# Shaping a nanobody against GspS

Our target is GspS, the pilot lipoprotein of a type II secretion system from an unclassified Pantoea. The site is mostly helical, with a few loop residues at its edges.

Here is the target sequence, which may cover only one domain: MKMTNRLRTCVFVFLATALSGCQQHPPAKTLQPQQLNQLSALVAGSNWTRDYCQRSDIPDQQTLMRGALGQAKTRGWNTAQIEPQMLSNAINQRYAALTKDNQTNAQKCAALNVAIAPFLSHMRG

And here is our starting nanobody: QVQLVESGGGLVQAGGSLRLSCTASGYTSGIDLEAWYRQAPGKERELVAAILFTGYTYYADSVKGRFTISRDNTKNTVSLQMDSLKPEDTAVYYCNAQIRSGSFVLFDDFWGQGTQVTVSS

Folding the sequences together gives this model.
């Protein structure tokens, strides 16, 4: 009487521990690596602009991450496979690379303010 | 000028192996993403495998467990090890790189000329 235990454990342990992780069937596609690259760049660039370019109007990282994922969903990207730690790690590594880049802070701020403006303007949606 | 040069393609029997390599040159900033695409006759180009600058890897479902992407930063080379090859893997394989533009959040795409892989039954 052990065969039913394996099947029920997968299905019903799911109910006690967020079943959606084991039995998730929305039309989920693996996040394309280009999408992860773009999302991490936008959030890291926005973080850096907030911290170094006197843009205190730019919200915290968690808000930026939710905004980036929201915009991805409106474009038809499948975000269900994005693990928050995977995105956070990419953001943090890109932020560090931006800080170490040889350009002056003024040069970085000029480029970043232009590049992130469309993202920030649509983030509230 | 950025150049991507593929090598390692050829003819192999089903169940065999090939290793593709892509060497990048002529760039001044880091490469943020490297990928392999393939295009079979009459089909659209599809993403096969990718590696981000973070080390994150992606594989298409059709190649998981058979293909392995890796990067050698000392040689500026990305490789695709292809094992247990099937006739349906027959295609032109293209190397792709995304290289950061001066805006820090936008990327330029670069492509190699492609290398033919033919898997006979």
């Amino acid at each position: 009487m052990k065969m039913t235990n394996r099947l029920r454990t997968c299905v019903f342990v799911f109910l006690a521990t967020a079943l959606s992780g084991c039995q998730q069937h929305p039309p989920a596609k693996t996040l394309q690596p280009q999408q992860l690259n773009q999302l991490s760049a936008l959030v890291a660039g926005s973080n850096w602009t907030r911290d170094y370019c006197q843009r205190s109007d730019i919200p915290d990282q968690q808000t930026l991450m939710r905004g980036a994922l929201g915009q991805a969903k409106t474009r038809g990207w499948n975000t269900a496979q994005i693990e928050p730690q995977m995105l956070s790690n990419a953001i943090n590594q890109r932020y560090a690379a931006l800080t170490k880049d040889n350009q002056t802070n003024a040069q970085k701020c000029a480029a970043l303010n232009v590049a992130i403006a469309p993202f920030l303007s649509h983030m509230r949606g | 000028q950025v150049q991507l040069v593929e090598s390692g393609g050829g003819l192999v029997q089903a169940g065999g192996s090939l290793r593709l390599s892509c060497t990048a040159s002529g760039y001044t900033s880091g490469i943020d993403l490297e990928a392999w695409y393939r295009q079979a006759p009459g089909k659209e180009r599809e993403l096969v495998a990718a590696i981000l600058f973070t080390g994150y890897t992606y594989y298409a479902d059709s190649v998981k467990g058979r293909f392995t992407i890796s990067r050698d930063n000392t040689k500026n080379t990305v490789s695709l090890q292809m094992d247990s090859l099937k006739p349906e893997d027959t295609a032109v394989y293209y190397c792709n790189a995304q290289i950061r533009s001066g805006s820090f959040v936008l990327f330029d795409d670069f492509w190699g000329q492609g290398t033919q892989v033919t898997v006979s039954s």

We number each chain sequentially, without an antibody scheme. Every structure here is computed, and every effect on binding is a prediction that has not been measured.

At the outset, the nanobody's CDR1, CDR2 and nearby framework gather around target P33 to N37, with CDR2 extending toward M86 to R94. CDR3 reaches across to target A41, L42 and residues from L98 to A115. Each candidate is compared with the template, meaning the best design so far. Mutations are always in the binder.

## Y56→Q + F107→E

Our first candidate, Y56→Q + F107→E, is predicted to impair binding. In the template, Y56 in CDR2 rests against target L36 and M86, while F107 in CDR3 covers N37, A41 and R94. The candidate has no reliable pose. Polar replacements probably serve these partly greasy surfaces less well than rings, though we cannot divide the blame.

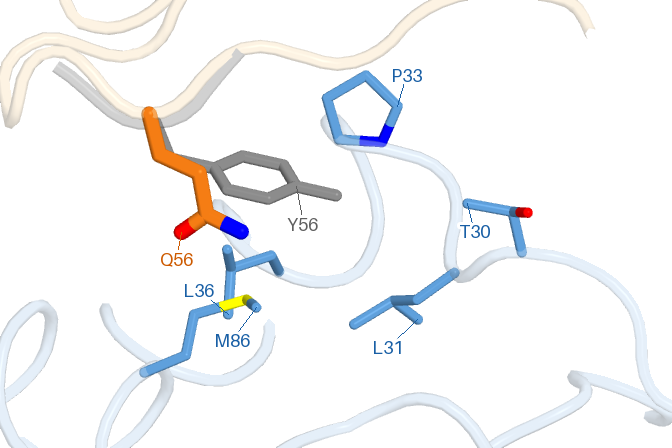
Y56→Q is overlaid on the template's pose near target L36 and M86, with the old side chain gray, the new one orange and target residues blue. Only one of the repeated predictions is pictured each time, with dashes for its possible hydrogen bonds; the description keeps to bonds found in a majority of the models.

## L33→I

For L33→I, in CDR1, the predicted effect is negative. Leucine sits against target P33 and Q34, and with isoleucine the binder's placement becomes uncertain. The two are equally large and similarly hydrophobic, so shape is the likely issue: isoleucine branches closer to the backbone.

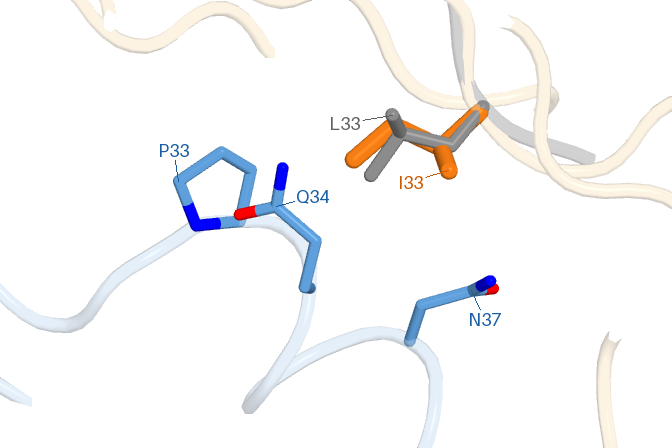
L33→I is overlaid on the template's pose beside target P33, Q34 and N37.

## L33→M + F53→S

Together, L33→M + F53→S are predicted to impair binding, and no dependable pose emerges. Methionine puts a flexible, unbranched chain beside target P33 and Q34. Serine removes the CDR2 ring that lies along target Q93 and R94. Either could cost us a close fit.

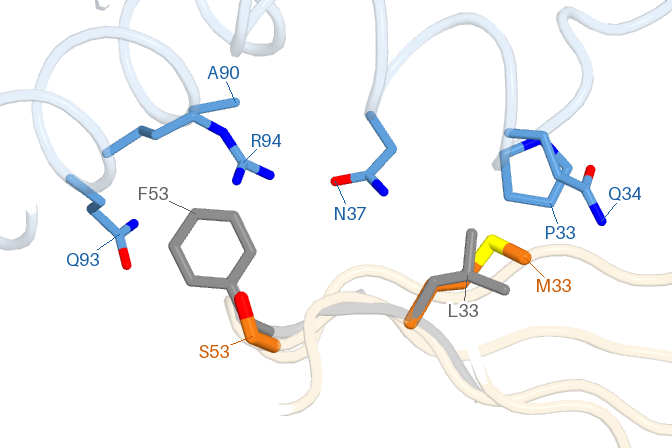
L33→M + F53→S are overlaid on the template's pose near target P33, Q34, Q93 and R94.

## F53→Q + N96→Y

The pair F53→Q + N96→Y has a strongly negative predicted effect. Again the ring against target Q93 and R94 goes, while N96 in CDR3, which only grazes target Q34, becomes much bulkier. Lost packing and crowding are both plausible, but without a trustworthy pose we cannot distinguish them.

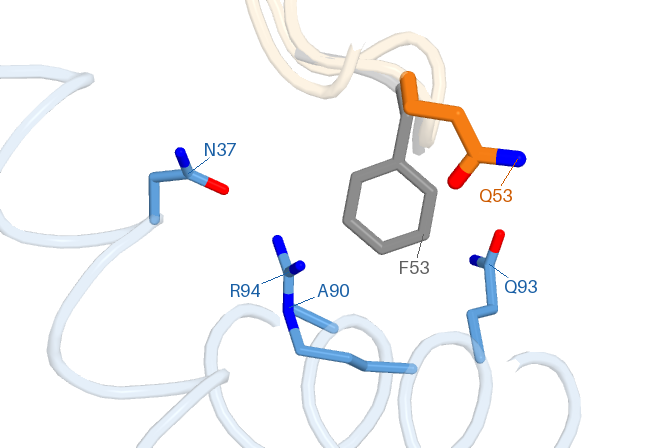
F53→Q is overlaid on the template's pose beside target Q93 and R94.

## F104→Y

Next comes F104→Y, which is predicted to improve binding. This CDR3 phenylalanine nestles among target L98, D101, Q103, K108, A111 and L112. Tyrosine keeps nearly all that packing and adds hydrogen bonds to D101 and Q103. Its ring appears to suit the hydrophobic residues, and its hydroxyl their polar neighbors. This candidate becomes the template.

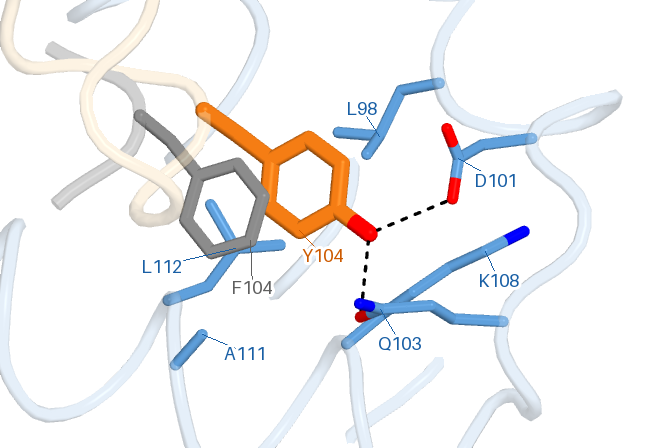
F104→Y is shown among target L98, D101, Q103 and L112, with the old binder overlaid on the new pose.

## A50→M + F107→L

With A50→M + F107→L, the predicted effect is strongly negative. Little A50 in CDR2 touches target P33, and F107 now lies against N37, Q38 and A41. Both replacements are hydrophobic, yet the complex cannot be modelled with confidence. Methionine may be too large, or leucine a poor substitute for a flat ring.

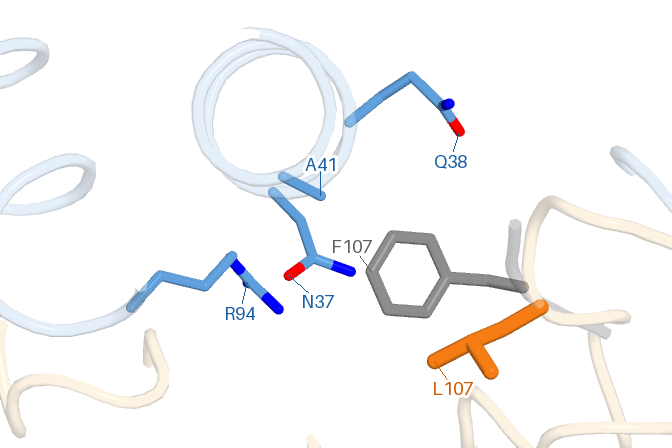
F107→L is overlaid on the template's pose near target N37, Q38 and A41.

## Y104→G

Y104→G is predicted to impair binding severely. Tyrosine's packing and its hydrogen bonds to target D101 and Q103 vanish, leaving glycine with a backbone hydrogen bond to R94. The pose shifts: binder V105 trades target L42 for L112, binder L106 meets A115, and Y56 loses a hydrogen bond to target Q32. The new contacts apparently cannot replace the ring.

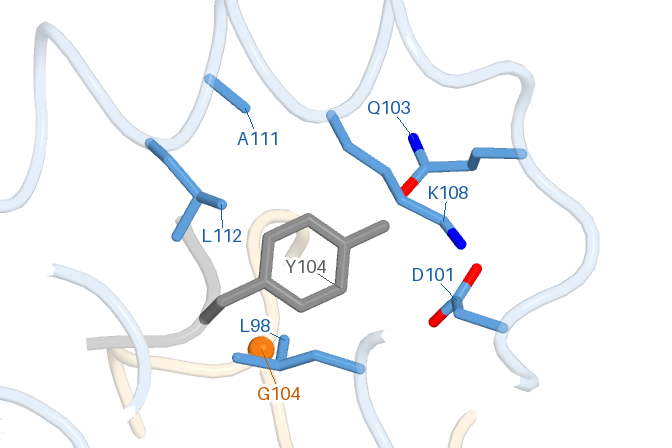
Y104→G is shown with target L98, D101, Q103 and L112.

## L33→H

Back in CDR1, L33→H has a negative predicted effect. The template's leucine touches target P33, Q34 and N37, whereas histidine reaches only P33. The binder moves, and Y56 loses both its hydrogen bond to target Q32 and its contact with L36. A flat, polar ring seems to fit this spot less well than leucine.

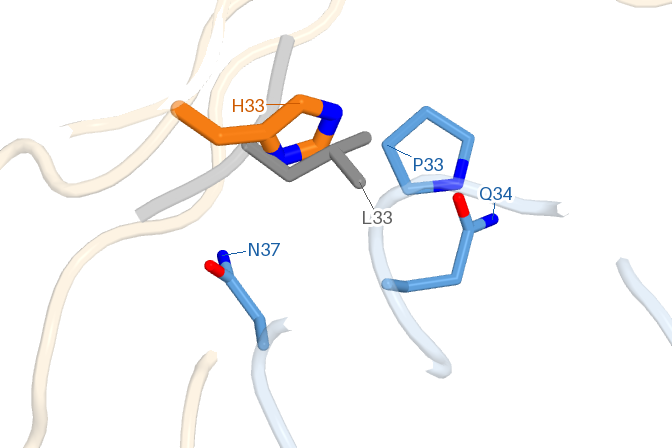
L33→H is shown beside target P33, Q34 and N37.

## D32→T

One position earlier, D32→T is predicted to impair binding substantially. Aspartate forms a salt bridge with target R94, which neutral threonine cannot do, and the candidate finds no convincing pose. Threonine also brings branching next to the backbone, so this result alone does not tell us whether charge or shape matters.

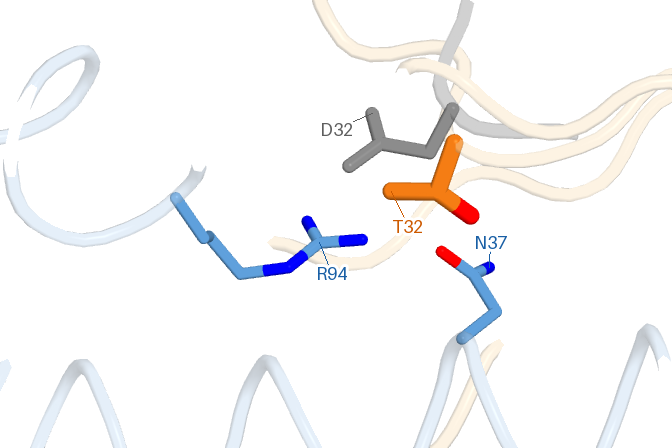
D32→T is overlaid on the template's pose near target N37 and R94.

## D108→R

For D108→R, a charge reversal in CDR3, the predicted effect is positive. Neither side chain holds a steady contact with the target. The pose shifts and binder T54 loses its contact with target A90, so the contacts do not explain the gain. R108 joins Y104 in the template.

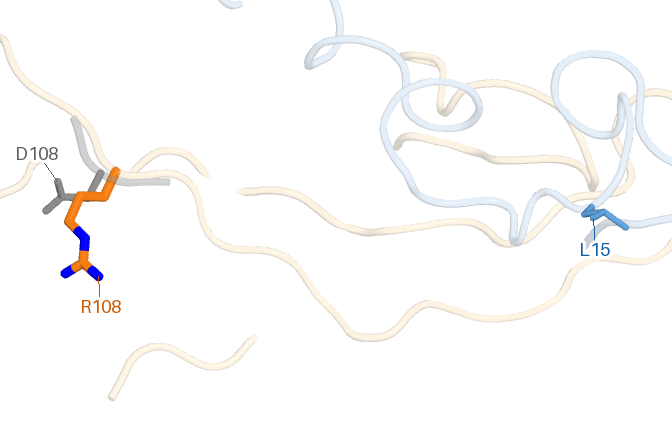
D108→R is shown with target L15.

## L33→I + Y104→W

Combining L33→I + Y104→W is predicted to impair binding. Isoleucine keeps target Q34 and N37 but loses P33. Tryptophan retains only L98 from tyrosine's neighbors and gives up the hydrogen bond to D101. As the pose shifts, binder L47, L52 and Y56 also lose contacts. The larger ring may fit poorly, but isoleucine was already unfavorable alone, so we cannot single out tryptophan.

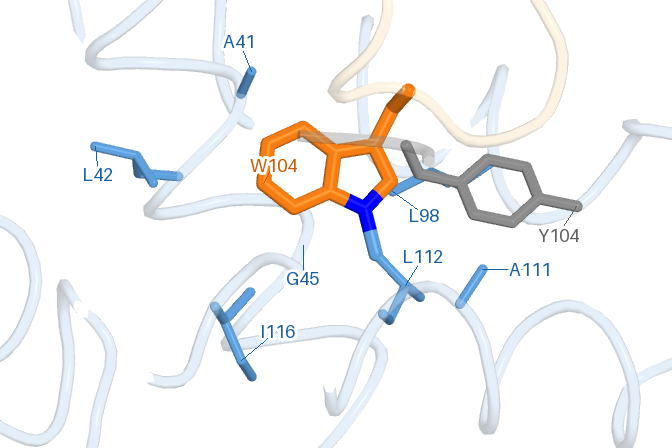
Y104→W is shown with target residues including L42, L98, A111 and L112.

## D32→S + L106→T

D32→S + L106→T is predicted to improve binding. Serine replaces the salt bridge to target R94 with hydrogen bonds to both N37 and R94. Position 106, in CDR3, has no lasting target contact before or after. Elsewhere, binder T54 regains target A90, F107 trades Q38 for R94, and L52 loses N37.

So a negative charge at 32 is not essential here. Perhaps threonine's extra methyl group was the earlier obstacle, although the template differed and serine arrives with a second mutation. Both mutations go forward.

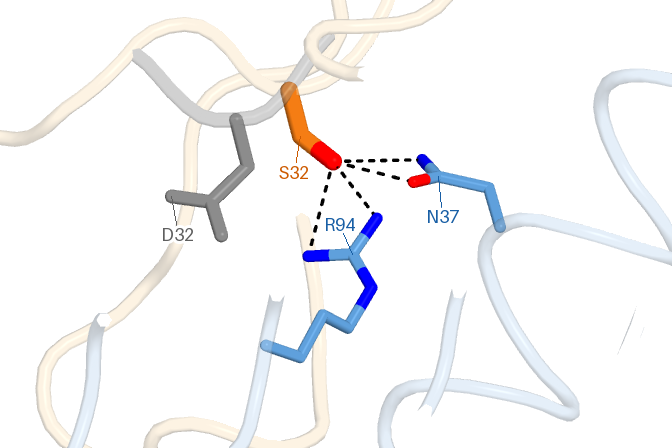
D32→S is shown beside target N37 and R94.

## T54→I + Y58→A

In CDR2, T54→I + Y58→A gives a strongly negative predicted effect. T54 lies against target A90 and Q93, and Y58 against Q32 and P33. The candidate's pose is unresolved. Alanine removes a ring well suited to lying on proline, while isoleucine swaps a hydroxyl for greasy bulk; either may contribute.

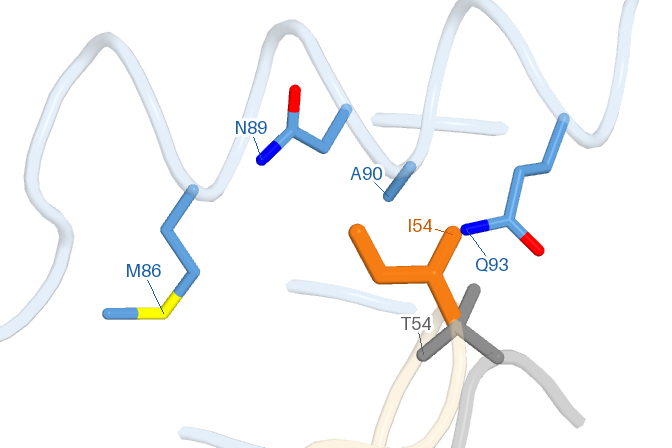
T54→I is overlaid on the template's pose near target A90 and Q93.

## Y104→G on the current template

Here Y104→G is predicted to impair binding severely once more. Glycine removes the side chain that spans target L98, K108, A111 and L112 and hydrogen-bonds to D101. This time no credible pose remains, suggesting that the intervening mutations have not reduced the need for this anchor.

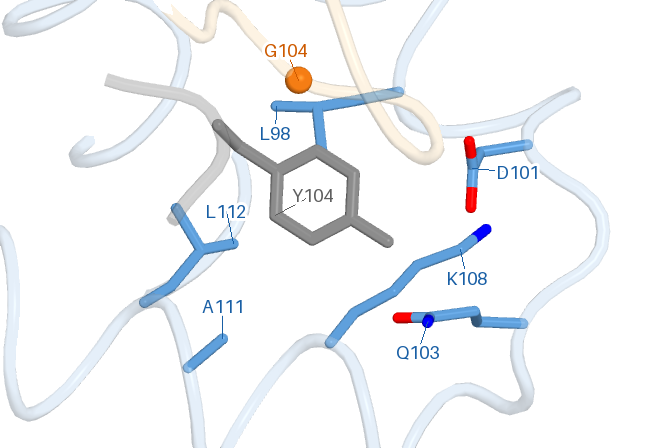
Y104→G is overlaid on the template's pose among target L98, D101, K108 and L112.

## L52→H + G102→S

The predicted effect of L52→H + G102→S is positive. Leucine in CDR2 touches target P33 and L36; histidine gives up P33, keeps L36 and hydrogen-bonds to N37 and R94. Position 102, in CDR3, only brushes target A111 either way. Binder L33 loses target N37, and Y56 loses its bond to Q32. Histidine's new bonds are a plausible source of the gain, though it is never tested alone. The template takes both mutations.

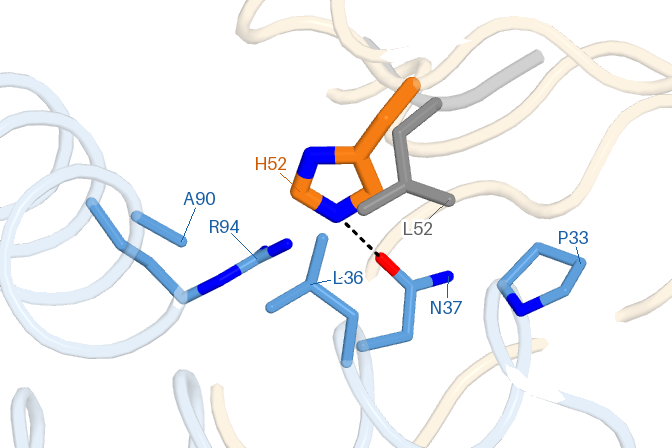
L52→H is shown among target P33, L36, N37 and R94.

## Y104→K

Y104→K has a strongly negative predicted effect. In place of tyrosine's hydrogen bond to target D101, lysine could in principle offer a salt bridge, but the binder no longer settles into a clear pose. A slender, charged chain probably cannot cover L98, A111 and L112 as a ring does, and target K108 may repel it.

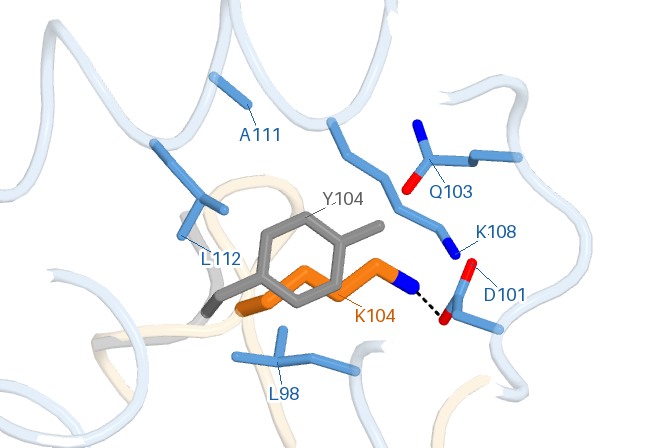
Y104→K is overlaid on the template's pose among target L98, D101, K108 and L112.

## What this target wants

The best design carries D32→S + L52→H + G102→S + F104→Y + L106→T + D108→R. Its interface is modelled with confidence, and it is predicted to bind far better than the starting nanobody.

Here is its sequence: QVQLVESGGGLVQAGGSLRLSCTASGYTSGISLEAWYRQAPGKERELVAAIHFTGYTYYADSVKGRFTISRDNTKNTVSLQMDSLKPEDTAVYYCNAQIRSSSYVTFRDFWGQGTQVTVSS

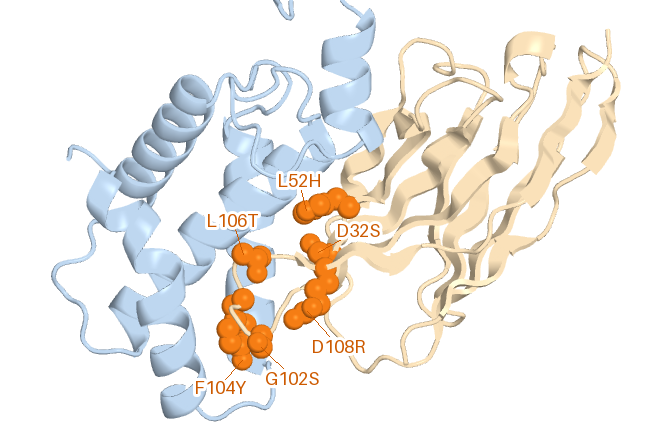
The whole final complex is shown with the target pale blue, the binder pale orange and the side chains that differ from the start as orange spheres.

Most clearly, the predictions favor tyrosine at binder position 104, with its ring against target L98, A111 and L112 and its hydroxyl toward D101. Around target N37 and R94, they favor hydrogen-bonding side chains: the binder's S32 and H52 reach both, and its Q98 also bonds to N37. Beside target P33, they favor leucine at binder position 33.

The binder's F53, Y56, Y58 and F107, along with small A50 and T54, look worth keeping, though they were only changed in pairs. Its V105 against target A41, L42 and A115, Y37 bonded to Q34, and R100 paired with D101 also carry the modelled interface but were never varied. Arginine at binder position 108 is favored for reasons we cannot see.

The predictions argue against glycine or lysine at 104, threonine at 32, and isoleucine or histidine at 33. More tentatively, they discourage tryptophan at 104 and stripping the other aromatic rings. The favored pattern is to preserve close packing and add polar groups where the target offers them a partner.